# Fitting an antibody Fv to a MoaD/ThiS family protein

The site on this MoaD/ThiS family protein, from unclassified candidate division NC10, posed a problem of mixed chemistry. Hydrophobic strand residues lay among charged side chains and polar loops, so an antibody had to cover the greasy surface while accommodating the groups around it. All structures and outcomes described here were computed, with each verdict on binding drawn from a prediction of the interface rather than a measurement.

Target sequence: MARVRFLGLVRDWMRCSSLEADADSLREILRAMREKGGWRLEEKAFRNGDRPIPEMEFLVNGHNVRFLQGVDTALKPEDEVVVFLHRSWAEVPFM

Starting Fv: VH: QVQLVQSGAEVKKPGSSVKVSCKASGGTSPGYFMHWVRQAPGQGLEWIGRILLGFDLYNYNQKFKGRATITADKSTSTAYMELSSLRSEDTAVYYCARSDVGGIPQLDYWGQGTLVTVSS VL: QIQLTQSPSSLSASVGDRVTITCSASSSSYYVYWYQQKPGKAPKAWIYYTSNLQSGVPSRFSGSGSGTDYTLTISSLQPEDFATYYCQQIYGRQDTFGGGTKVEIK

Modelled complex:
């Protein structure tokens, strides 16, 4: 299963530090995040249905998905996904 | 311009510890990893580990897990690498280098290196 | 843990020669990164995302490959190209360098 780690405010919104998912794409990770995080996460992190806010960053095996296939980036069971907010994630307090 | 300035050369005895510092100055970069890489005399590059500055995310080369400790002090823009239980084969130049989390993950800025010599 | 094997470990070549350096990974990833290092200096970022040249890198350099097998090629070797070249792969929680290839003047 792919291992997903949440950092900073994303960790706070998810109310957990990690998640394991049987997912073959980032799109399925986003769905798993919305299901686990519920309305609290969706209010903060998603727009127009299931589109993450542009400040949210995703690393798959250390690579930013904007330089891969975005939400269609394929995942393998040993892959690591890291989810965080761009640049301000170290300095943004709890809401 | 980003500059990484490391602490000076160290001579250590086997069994002791060394703590190398790396101060970032000259500019700002939104969110980055600070990496530590060493190079023994006449040898190649060996990745030690990294820390995501501002968070509790760090990764280590398994070879050094248990001996290497990477930390950072955001208030001074300084990262540290401590290596314990030193052996003669730990004699190397130790580099800090950064990678941008929001961009190309290549190590784009390097410190000048810190020679650590372990001898009796 | 991912291992990177560079070949050759060293080579001698003349100015004007075509030089090819290989990097083989024990596991597939997305990209390979290349560095140039001259004696007494820190490494310099050289090629990113397998095939993209860093700013200031001469066009005689190229990178290619996919899966587990990657190459750095110098189409016409110049005096300033004598250095050691390292490949790097980032995969999950690991970051790994190849053993290096020293390019020497013949």
């Amino acid at each position: 299963m792919a291992r997903v780690r949440f950092l900073g405010l994303v960790r706070d919104w998810m109310r957990c530090s990690s998640l394991e998912a049987d997912a073959d794409s980032l799109r399925e990770i986003l769905r798993a995040m919305r299901e686990k995080g519920g309305w609290r996460l969706e209010e903060k992190a998603f727009r127009n249905g299931d589109r993450p806010i542009p400040e949210m960053e995703f690393l798959v095996n250390g690579h930013n998905v904007r330089f891969l296939q975005g939400v269609d980036t394929a995942l393998k069971p040993e892959d690591e996904v890291v989810v965080f907010l761009h640049r301000s994630w170290a300095e943004v307090p709890f809401m | 311009q980003v500059q990484l300035v490391q602490s000076g050369a160290e001579v250590k005895k086997p069994g002791s510890s060394v703590k190398v510092s790396c101060k970032a100055s000259g500019g700002t970069s939104p969110g980055y990893f600070m990496h530590w890489v060493r190079q023994a005399p006449g040898q190649g590059l060996e990745w030690i580990g990294r820390i995501l500055l501002g968070f509790d995310l760090y990764n280590y080369n398994q070879k050094f897990k248990g001996r290497a400790t990477i930390t950072a002090d955001k208030s001074t823009s300084t990262a540290y690498m401590e290596l314990s239980s030193l052996r003669s084969e730990d004699t190397a130049v130790y580099y800090c280098a950064r990678s941008d989390v929001g961009g190309i993950p290549q190590l784009d800025y390097w410190g000048q290196g810190t020679l650590v010599t372990v001898s009796s | 843990q991912i291992q990177l094997t560079q070949s050759p470990s060293s080579l001698s070549a003349s100015v004007g020669d075509r030089v090819t350096i290989t990097c083989s990974a024990s596991s597939s990833s997305y990209y390979v990164y290349w560095y140039q290092q001259k004696p007494g200096k820190a490494p310099k970022a050289w090629i990113y995302y397998t095939s993209n040249l860093q700013s200031g890198v001469p066009s005689r350099f190229s990178g290619s490959g996919s899966g587990t097998d990657y190459t750095l090629t110098i189409s016409s070797l110049q005096p300033e190209d004598f250095a050691t070249y390292y490949c790097q792969q980032i995969y999950g929680r690991q970051d790994t360098f190849g053993g290096g290839t020293k390019v020497e003047i013949k």

Antibody residues are marked HC for the heavy chain or LC for the light chain, and unmarked residues belong to the target. Numbering runs sequentially along each chain and follows no antibody scheme.

In the starting model, HC Phe33, HC Phe55, HC Leu57 and HC Val101 together covered the strand residues Leu7, Leu59, Val82 and Phe84. LC Tyr30, LC Tyr33 and LC Ile90 gathered around His63 in a target loop. Salt bridges joined HC Asp56 to Arg11 and LC Arg93 to Glu80. Each candidate was compared with the parent sequence, meaning the best design up to that point.

## LC Y91L

LC Tyr91, in CDR-L3, only grazed Asn61, Lys76 and Asp79. With leucine there, the candidate ranked about the same and was not kept. The leucine just reached Asn61, while elsewhere LC Ser28 gained hydrogen bonding to Lys76 and His63 exchanged its contact with LC Tyr30 for one with HC Pro105. The replaced ring apparently contributed little in this pose.

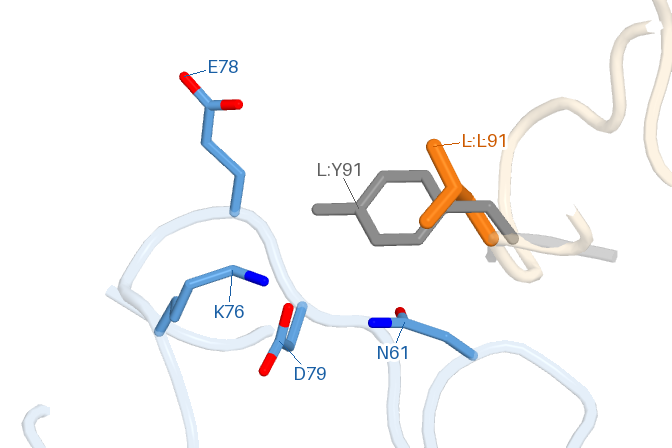
LC Y91L is shown with the old side chain in gray, the new one in orange, and target residues Asn61, Lys76, Glu78 and Asp79 in blue. Each close-up shows one of several predicted models, with close polar atoms joined by dashes; the description keeps to bonds found in a majority of the models.

## HC P30D and F55I

HC Pro30 in CDR-H1 rested against Arg87, and HC Phe55 in CDR-H2 against Leu7. Mutating both was predicted to impair binding severely. No reliable pose emerged, so the loss of aromatic packing was a possible cause that could not be separated from the new charge.

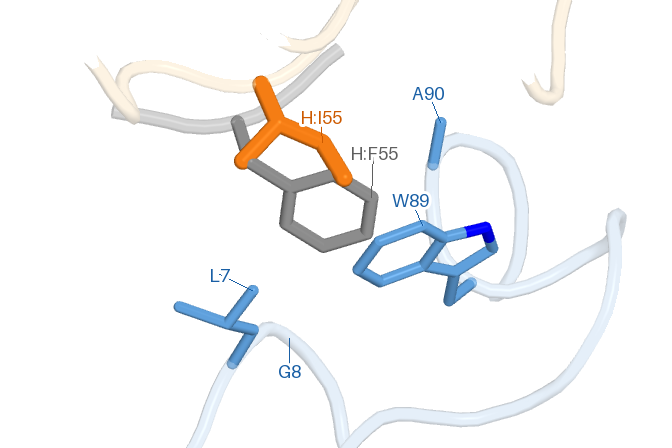
HC F55I is overlaid on the parent's pose near Leu7, Gly8, Trp89 and Ala90.

## HC P30V and L53E

This candidate again replaced the proline lying against Arg87, together with HC Leu53, a CDR-H2 residue without a steady target contact. The ranking hardly moved, and the parent sequence stayed. Valine brushed Trp89 and Val92, and glutamate found no partner, suggesting that neither original side chain was essential at this stage.

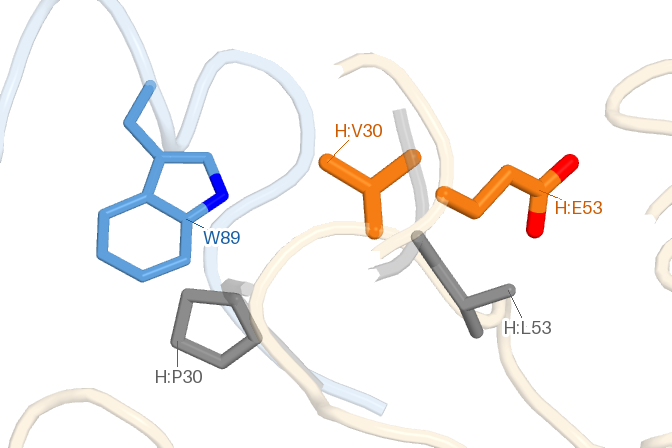
HC P30V and L53E are shown with Trp89, the parent overlaid on the new pose.

## HC L57F

HC Leu57, in CDR-H2, sat against Leu7 and Val82. Phenylalanine ranked better and entered the parent sequence. The ring kept both contacts and extended to Arg5 and Glu80, so a broader hydrophobic side chain probably covered these strands more completely.

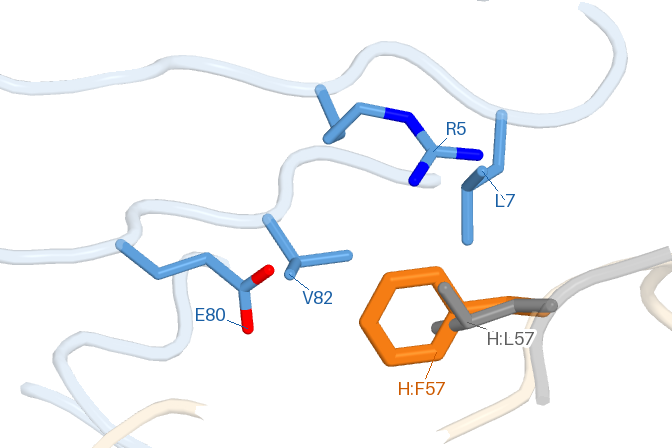
HC L57F is shown with Arg5, Leu7, Glu80 and Val82.

## HC L53P and L107M with LC Y30S

Neither HC Leu53 nor HC Leu107 in CDR-H3 touched the target consistently, whereas LC Tyr30 in CDR-L1 lay against His63 and Leu68. The triple mutation ranked worse and was dropped. None of the new residues held a contact, and the pose shifted, bringing HC Tyr32 onto Phe94 and LC Tyr31 onto Leu68. Losing the tyrosine's packing was a plausible cause, although the HC mutations could have altered loop shape.

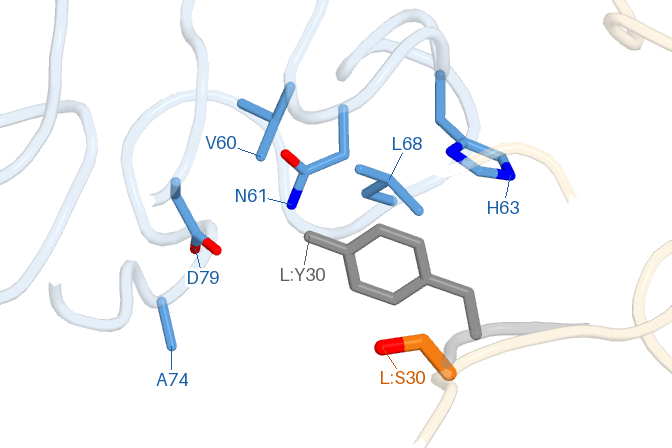
LC Y30S is shown with Val60, Asn61, His63 and Leu68.

## HC N59R

HC Asn59, in CDR-H2, made only a glancing contact with Glu80. Arginine was predicted to impair binding greatly. It formed a salt bridge with Glu80 but also came close to Arg5, and LC Tyr30 lost its packing against His63 and Leu68. Charge repulsion and the disturbed packing probably outweighed the new ion pair.

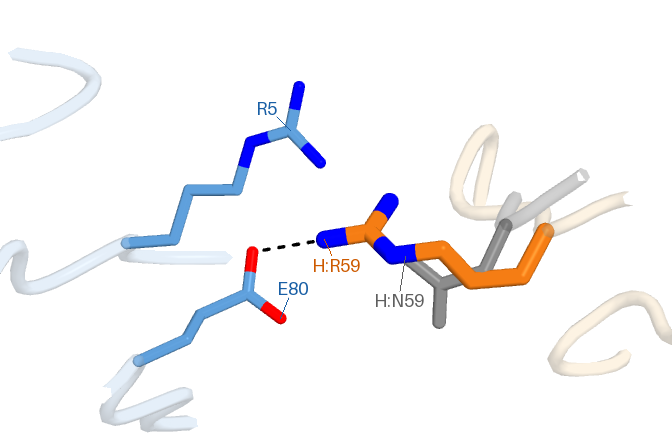
HC N59R is shown with Arg5 and Glu80.

## HC D56R

HC Asp56 in CDR-H2, paired with Arg11 at the start, merely grazed Arg5 in the parent's model. Reversing its charge ranked worse. The arginine made no lasting contact, so the contacts offered little explanation, though a positive charge may have been unwelcome in a region bearing target arginines.

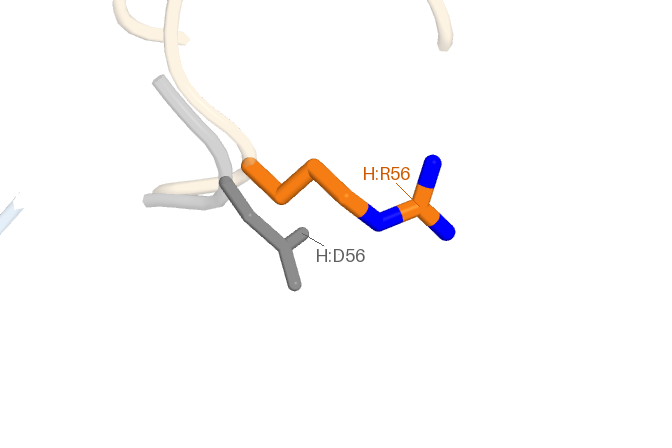
HC D56R is shown with no target residue near enough to be drawn.

## HC F57T

HC Phe57 spanned Arg5, Leu7, Glu80 and Val82. The threonine candidate ranked far worse and could not be placed on the target with confidence. Taken with the earlier step from leucine to phenylalanine, this suggested a need for hydrophobic bulk that a short, polar side chain could not supply.

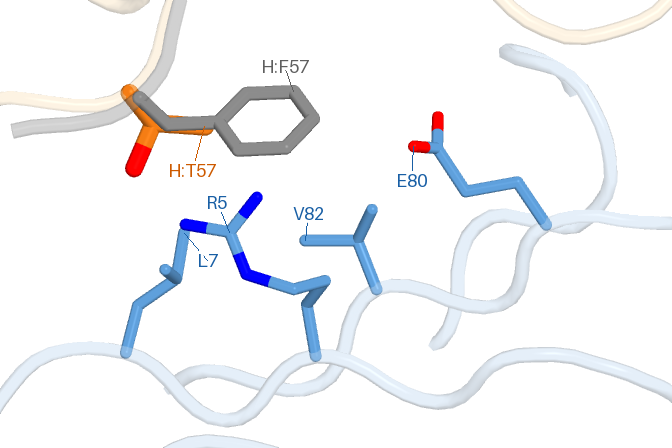
HC F57T is overlaid on the parent's pose with Arg5, Leu7, Glu80 and Val82.

## HC G31Y and N59Y with LC I90N

HC Gly31 in CDR-H1 lightly touched Arg87, as HC Asn59 did Glu80, while LC Ile90 in CDR-L3 pressed against His63. Together the mutations were predicted to impair binding sharply. With no dependable pose, the effect of adding two large rings could not be distinguished from that of making a His63 contact polar.

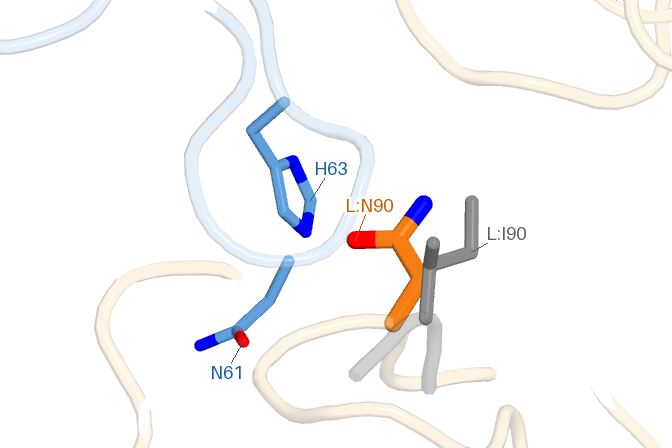
LC I90N is shown with Asn61 and His63.

## HC F55G

In the parent sequence, HC Phe55 covered Leu7, Gly8 and Phe84. Removing its side chain gave a candidate that ranked far worse. Glycine held no contact, and the pose moved: HC Phe33 left Leu59, HC Leu52 left Phe84, and HC Phe57 left Leu7. New interactions, including a salt bridge from HC Arg50 to Glu80, did not compensate. The ring seemed to anchor a larger hydrophobic patch, although glycine's flexibility may also have mattered.

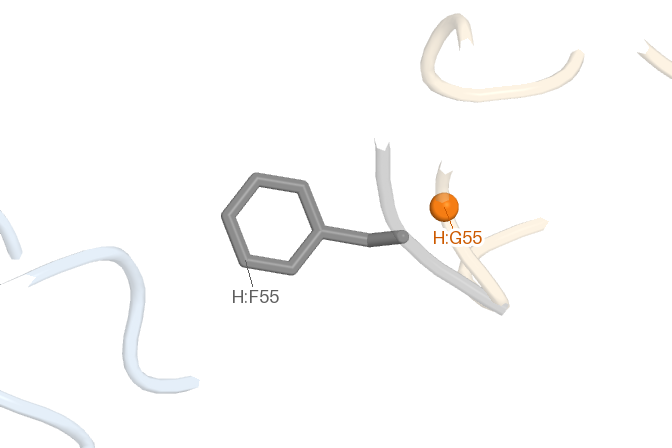
HC F55G is shown with the parent overlaid on the new pose and no target residue close enough to draw.

## HC L53P with LC I90T

HC Leu53 still lacked a steady partner, and LC Ile90 still lay against His63. This pair of mutations ranked far worse. The pose was too uncertain to interpret, leaving both a proline distortion of CDR-H2 and weaker His63 packing as possible causes.

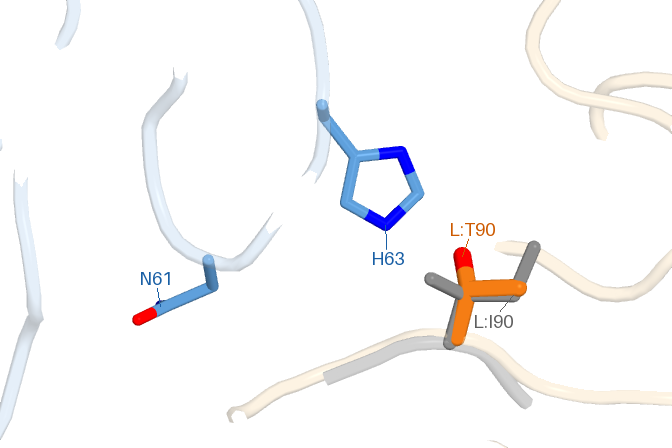
LC I90T is shown with Asn61 and His63.

## LC R93S

LC Arg93, in CDR-L3, sat near the like charge of Arg3 and no longer showed its initial salt bridge to Glu80. Serine was predicted to improve binding and was carried forward. It hydrogen-bonded to Glu80, with the backbone also taking part, and the pose shifted to put HC Tyr32 on Phe94 and LC Tyr31 on Leu68. A small, neutral residue probably relieved repulsion while still engaging the carboxylate.

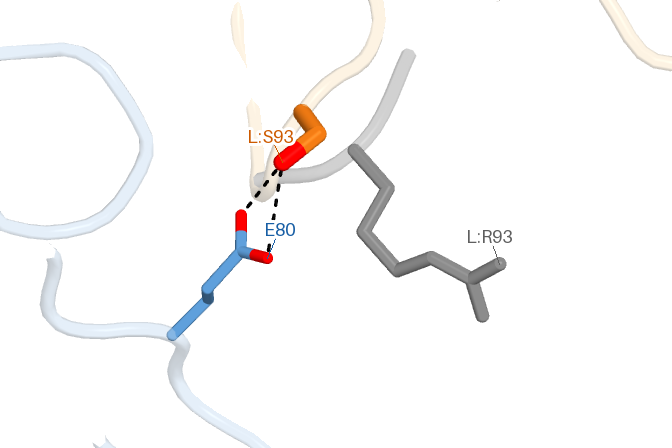
LC R93S is shown with Glu80.

## HC F55E and F57I with LC Y91L

HC Phe55 covered Leu7, Gly8 and Phe84, and HC Phe57 met Leu7 and Val82. LC Tyr91 now leaned on Asn61 and hydrogen-bonded to Asp79. Replacing all three ranked far worse and yielded no trustworthy pose. The result fit the earlier sensitivity of both phenylalanines, and glutamate would be costly to bury on a hydrophobic surface, but the individual effects were unresolved.

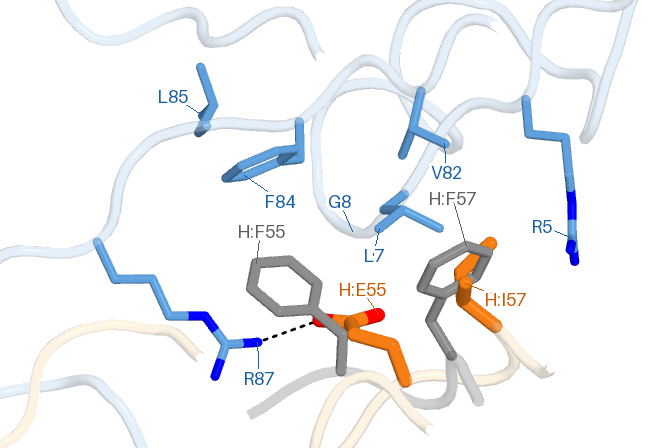
HC F55E and F57I are shown with Arg5, Leu7, Gly8, Val82 and Phe84.

## LC I90T

Here the isoleucine against His63 was mutated alone. A large impairment of binding was predicted. Threonine only skimmed Asn61 and His63, while LC Tyr31 lost its contact with His63 and HC Tyr32 came off Phe94. Because threonine preserves beta branching, isoleucine's greater size and nonpolar surface were probably what mattered. The same loss could have contributed to both earlier combinations that altered this position.

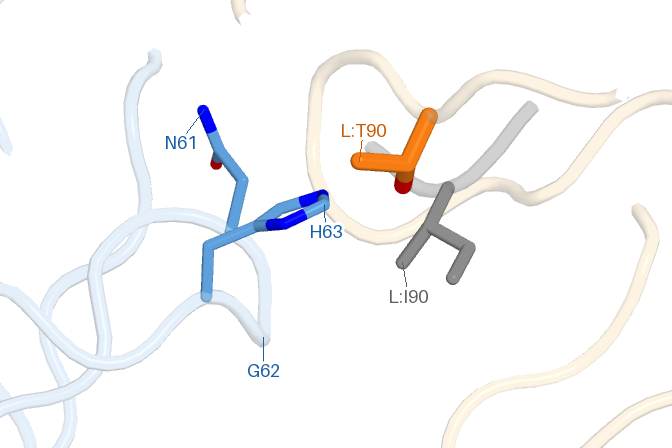
LC I90T is shown with Asn61, Gly62 and His63.

## HC P30S with LC Y91H

HC Pro30 now rested on His86, and LC Tyr91 engaged Asn61 and Asp79. The candidate ranked worse than the parent sequence. Serine grazed His86 and Arg87, while histidine scarcely reached Asn61 and made no bond to Asp79. In the shifted pose, HC Tyr32 left Phe94 and LC Gly92 changed its hydrogen bonding to Asn61. The tyrosine may have become more valuable once it bonded to Asp79, although this pair did not isolate it.

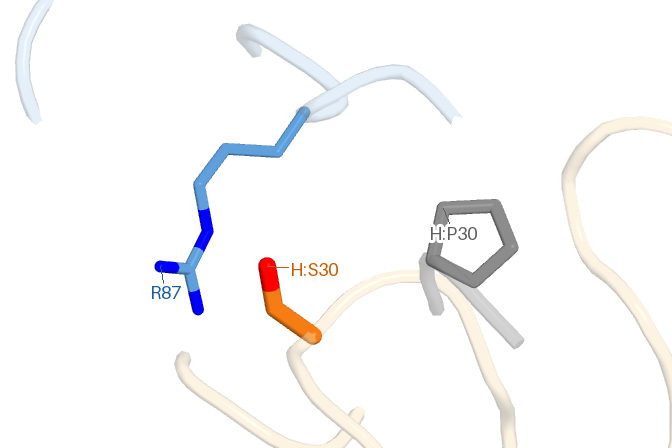
HC P30S is shown near Arg87, with the parent overlaid on the new pose.

## HC G102L with LC Y30W

HC Gly102, in CDR-H3, brushed Asn64 and Phe67, and LC Tyr30 lay against Val60 and His63. The double mutation ranked better and became the parent sequence. Leucine packed against Glu57, and tryptophan kept the tyrosine's contacts while adding Leu68 and Thr73, although LC Ser93 lost a hydrogen bond to Glu80. More extensive packing was the likely benefit, and either mutation or both could have supplied it.

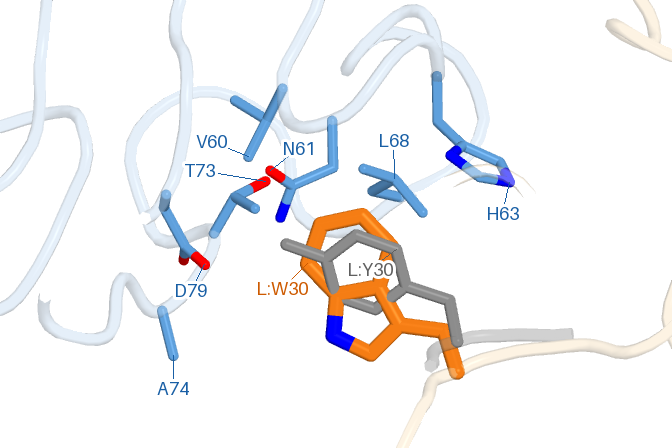
LC Y30W is shown with Val60, His63, Leu68 and Thr73.

## HC P30S, G31Y and Y32D

These CDR-H1 neighbors faced the target's C-terminal tail, with HC Pro30 on Trp89, HC Gly31 just touching Val92, and HC Tyr32 on Met95. The combination was predicted to improve binding and was kept. Serine grazed Val92 and aspartate had no steady partner, but HC Tyr31 packed against Phe84 and His86 and hydrogen-bonded to the backbone of Leu85 and Arg87. As the pose shifted, HC Val101 took over Leu59 from HC Phe33, and HC Leu102 reached Phe84.

The new tyrosine offered a plausible explanation, though it was never tested alone. Both HC P30S and HC G31Y had appeared in lower-ranking combinations, a reminder that a group's outcome need not apply to each member.

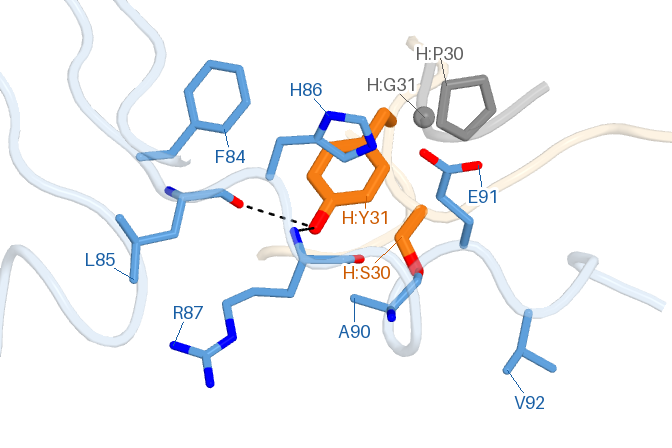
HC G31Y and P30S are shown with Phe84, Leu85, His86, Arg87 and Val92.

## The final design

The last candidate was the best overall, ranking far better than the starting Fv with a confidently predicted interface. It carried HC P30S, G31Y, Y32D, L57F and G102L, along with LC Y30W and R93S.

Final Fv: VH: QVQLVQSGAEVKKPGSSVKVSCKASGGTSSYDFMHWVRQAPGQGLEWIGRILLGFDFYNYNQKFKGRATITADKSTSTAYMELSSLRSEDTAVYYCARSDVLGIPQLDYWGQGTLVTVSS VL: QIQLTQSPSSLSASVGDRVTITCSASSSSWYVYWYQQKPGKAPKAWIYYTSNLQSGVPSRFSGSGSGTDYTLTISSLQPEDFATYYCQQIYGSQDTFGGGTKVEIK

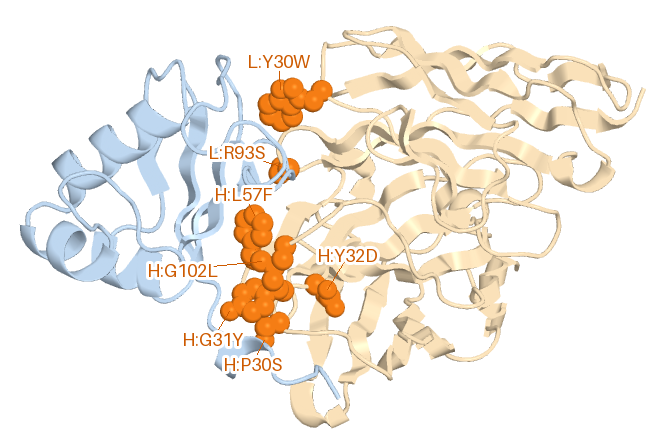
The whole final complex is shown with the target in pale blue, the Fv in pale orange, and side chains that differ from the start as orange spheres.

## What this target wanted from a binder

On the target's strands, the predictions favored large hydrophobic side chains. The clearest evidence was for the aromatic rings of HC Phe55 over Leu7, Gly8 and Phe84, and HC Phe57 over Arg5, Leu7 and Val82. HC Val101, HC Leu102 and HC Tyr31 extended the cover around Phe84, with the tyrosine also bonding to target backbone. Phe94 in the tail settled against HC Leu53 and the framework residues HC Ala72, HC Lys74 and HC Ser77, an arrangement that went untested.

Around His63, the predictions favored nonpolar bulk at LC Ile90 and, less certainly, a large aromatic such as LC Trp30. HC Pro105 and LC Tyr31 added packing, and hydrogen bonds ran from LC Tyr33 to His63, LC Tyr91 to Asp79, and LC Gly92 to Asn61. Near Arg3 and Glu80, the small, neutral LC Ser93 was preferred to arginine.

The predictions disfavored small or polar replacements at HC positions 55 and 57 and LC position 90. They also disfavored arginine at HC positions 56 and 59, in the neighborhood of Arg5, even where it could form a salt bridge.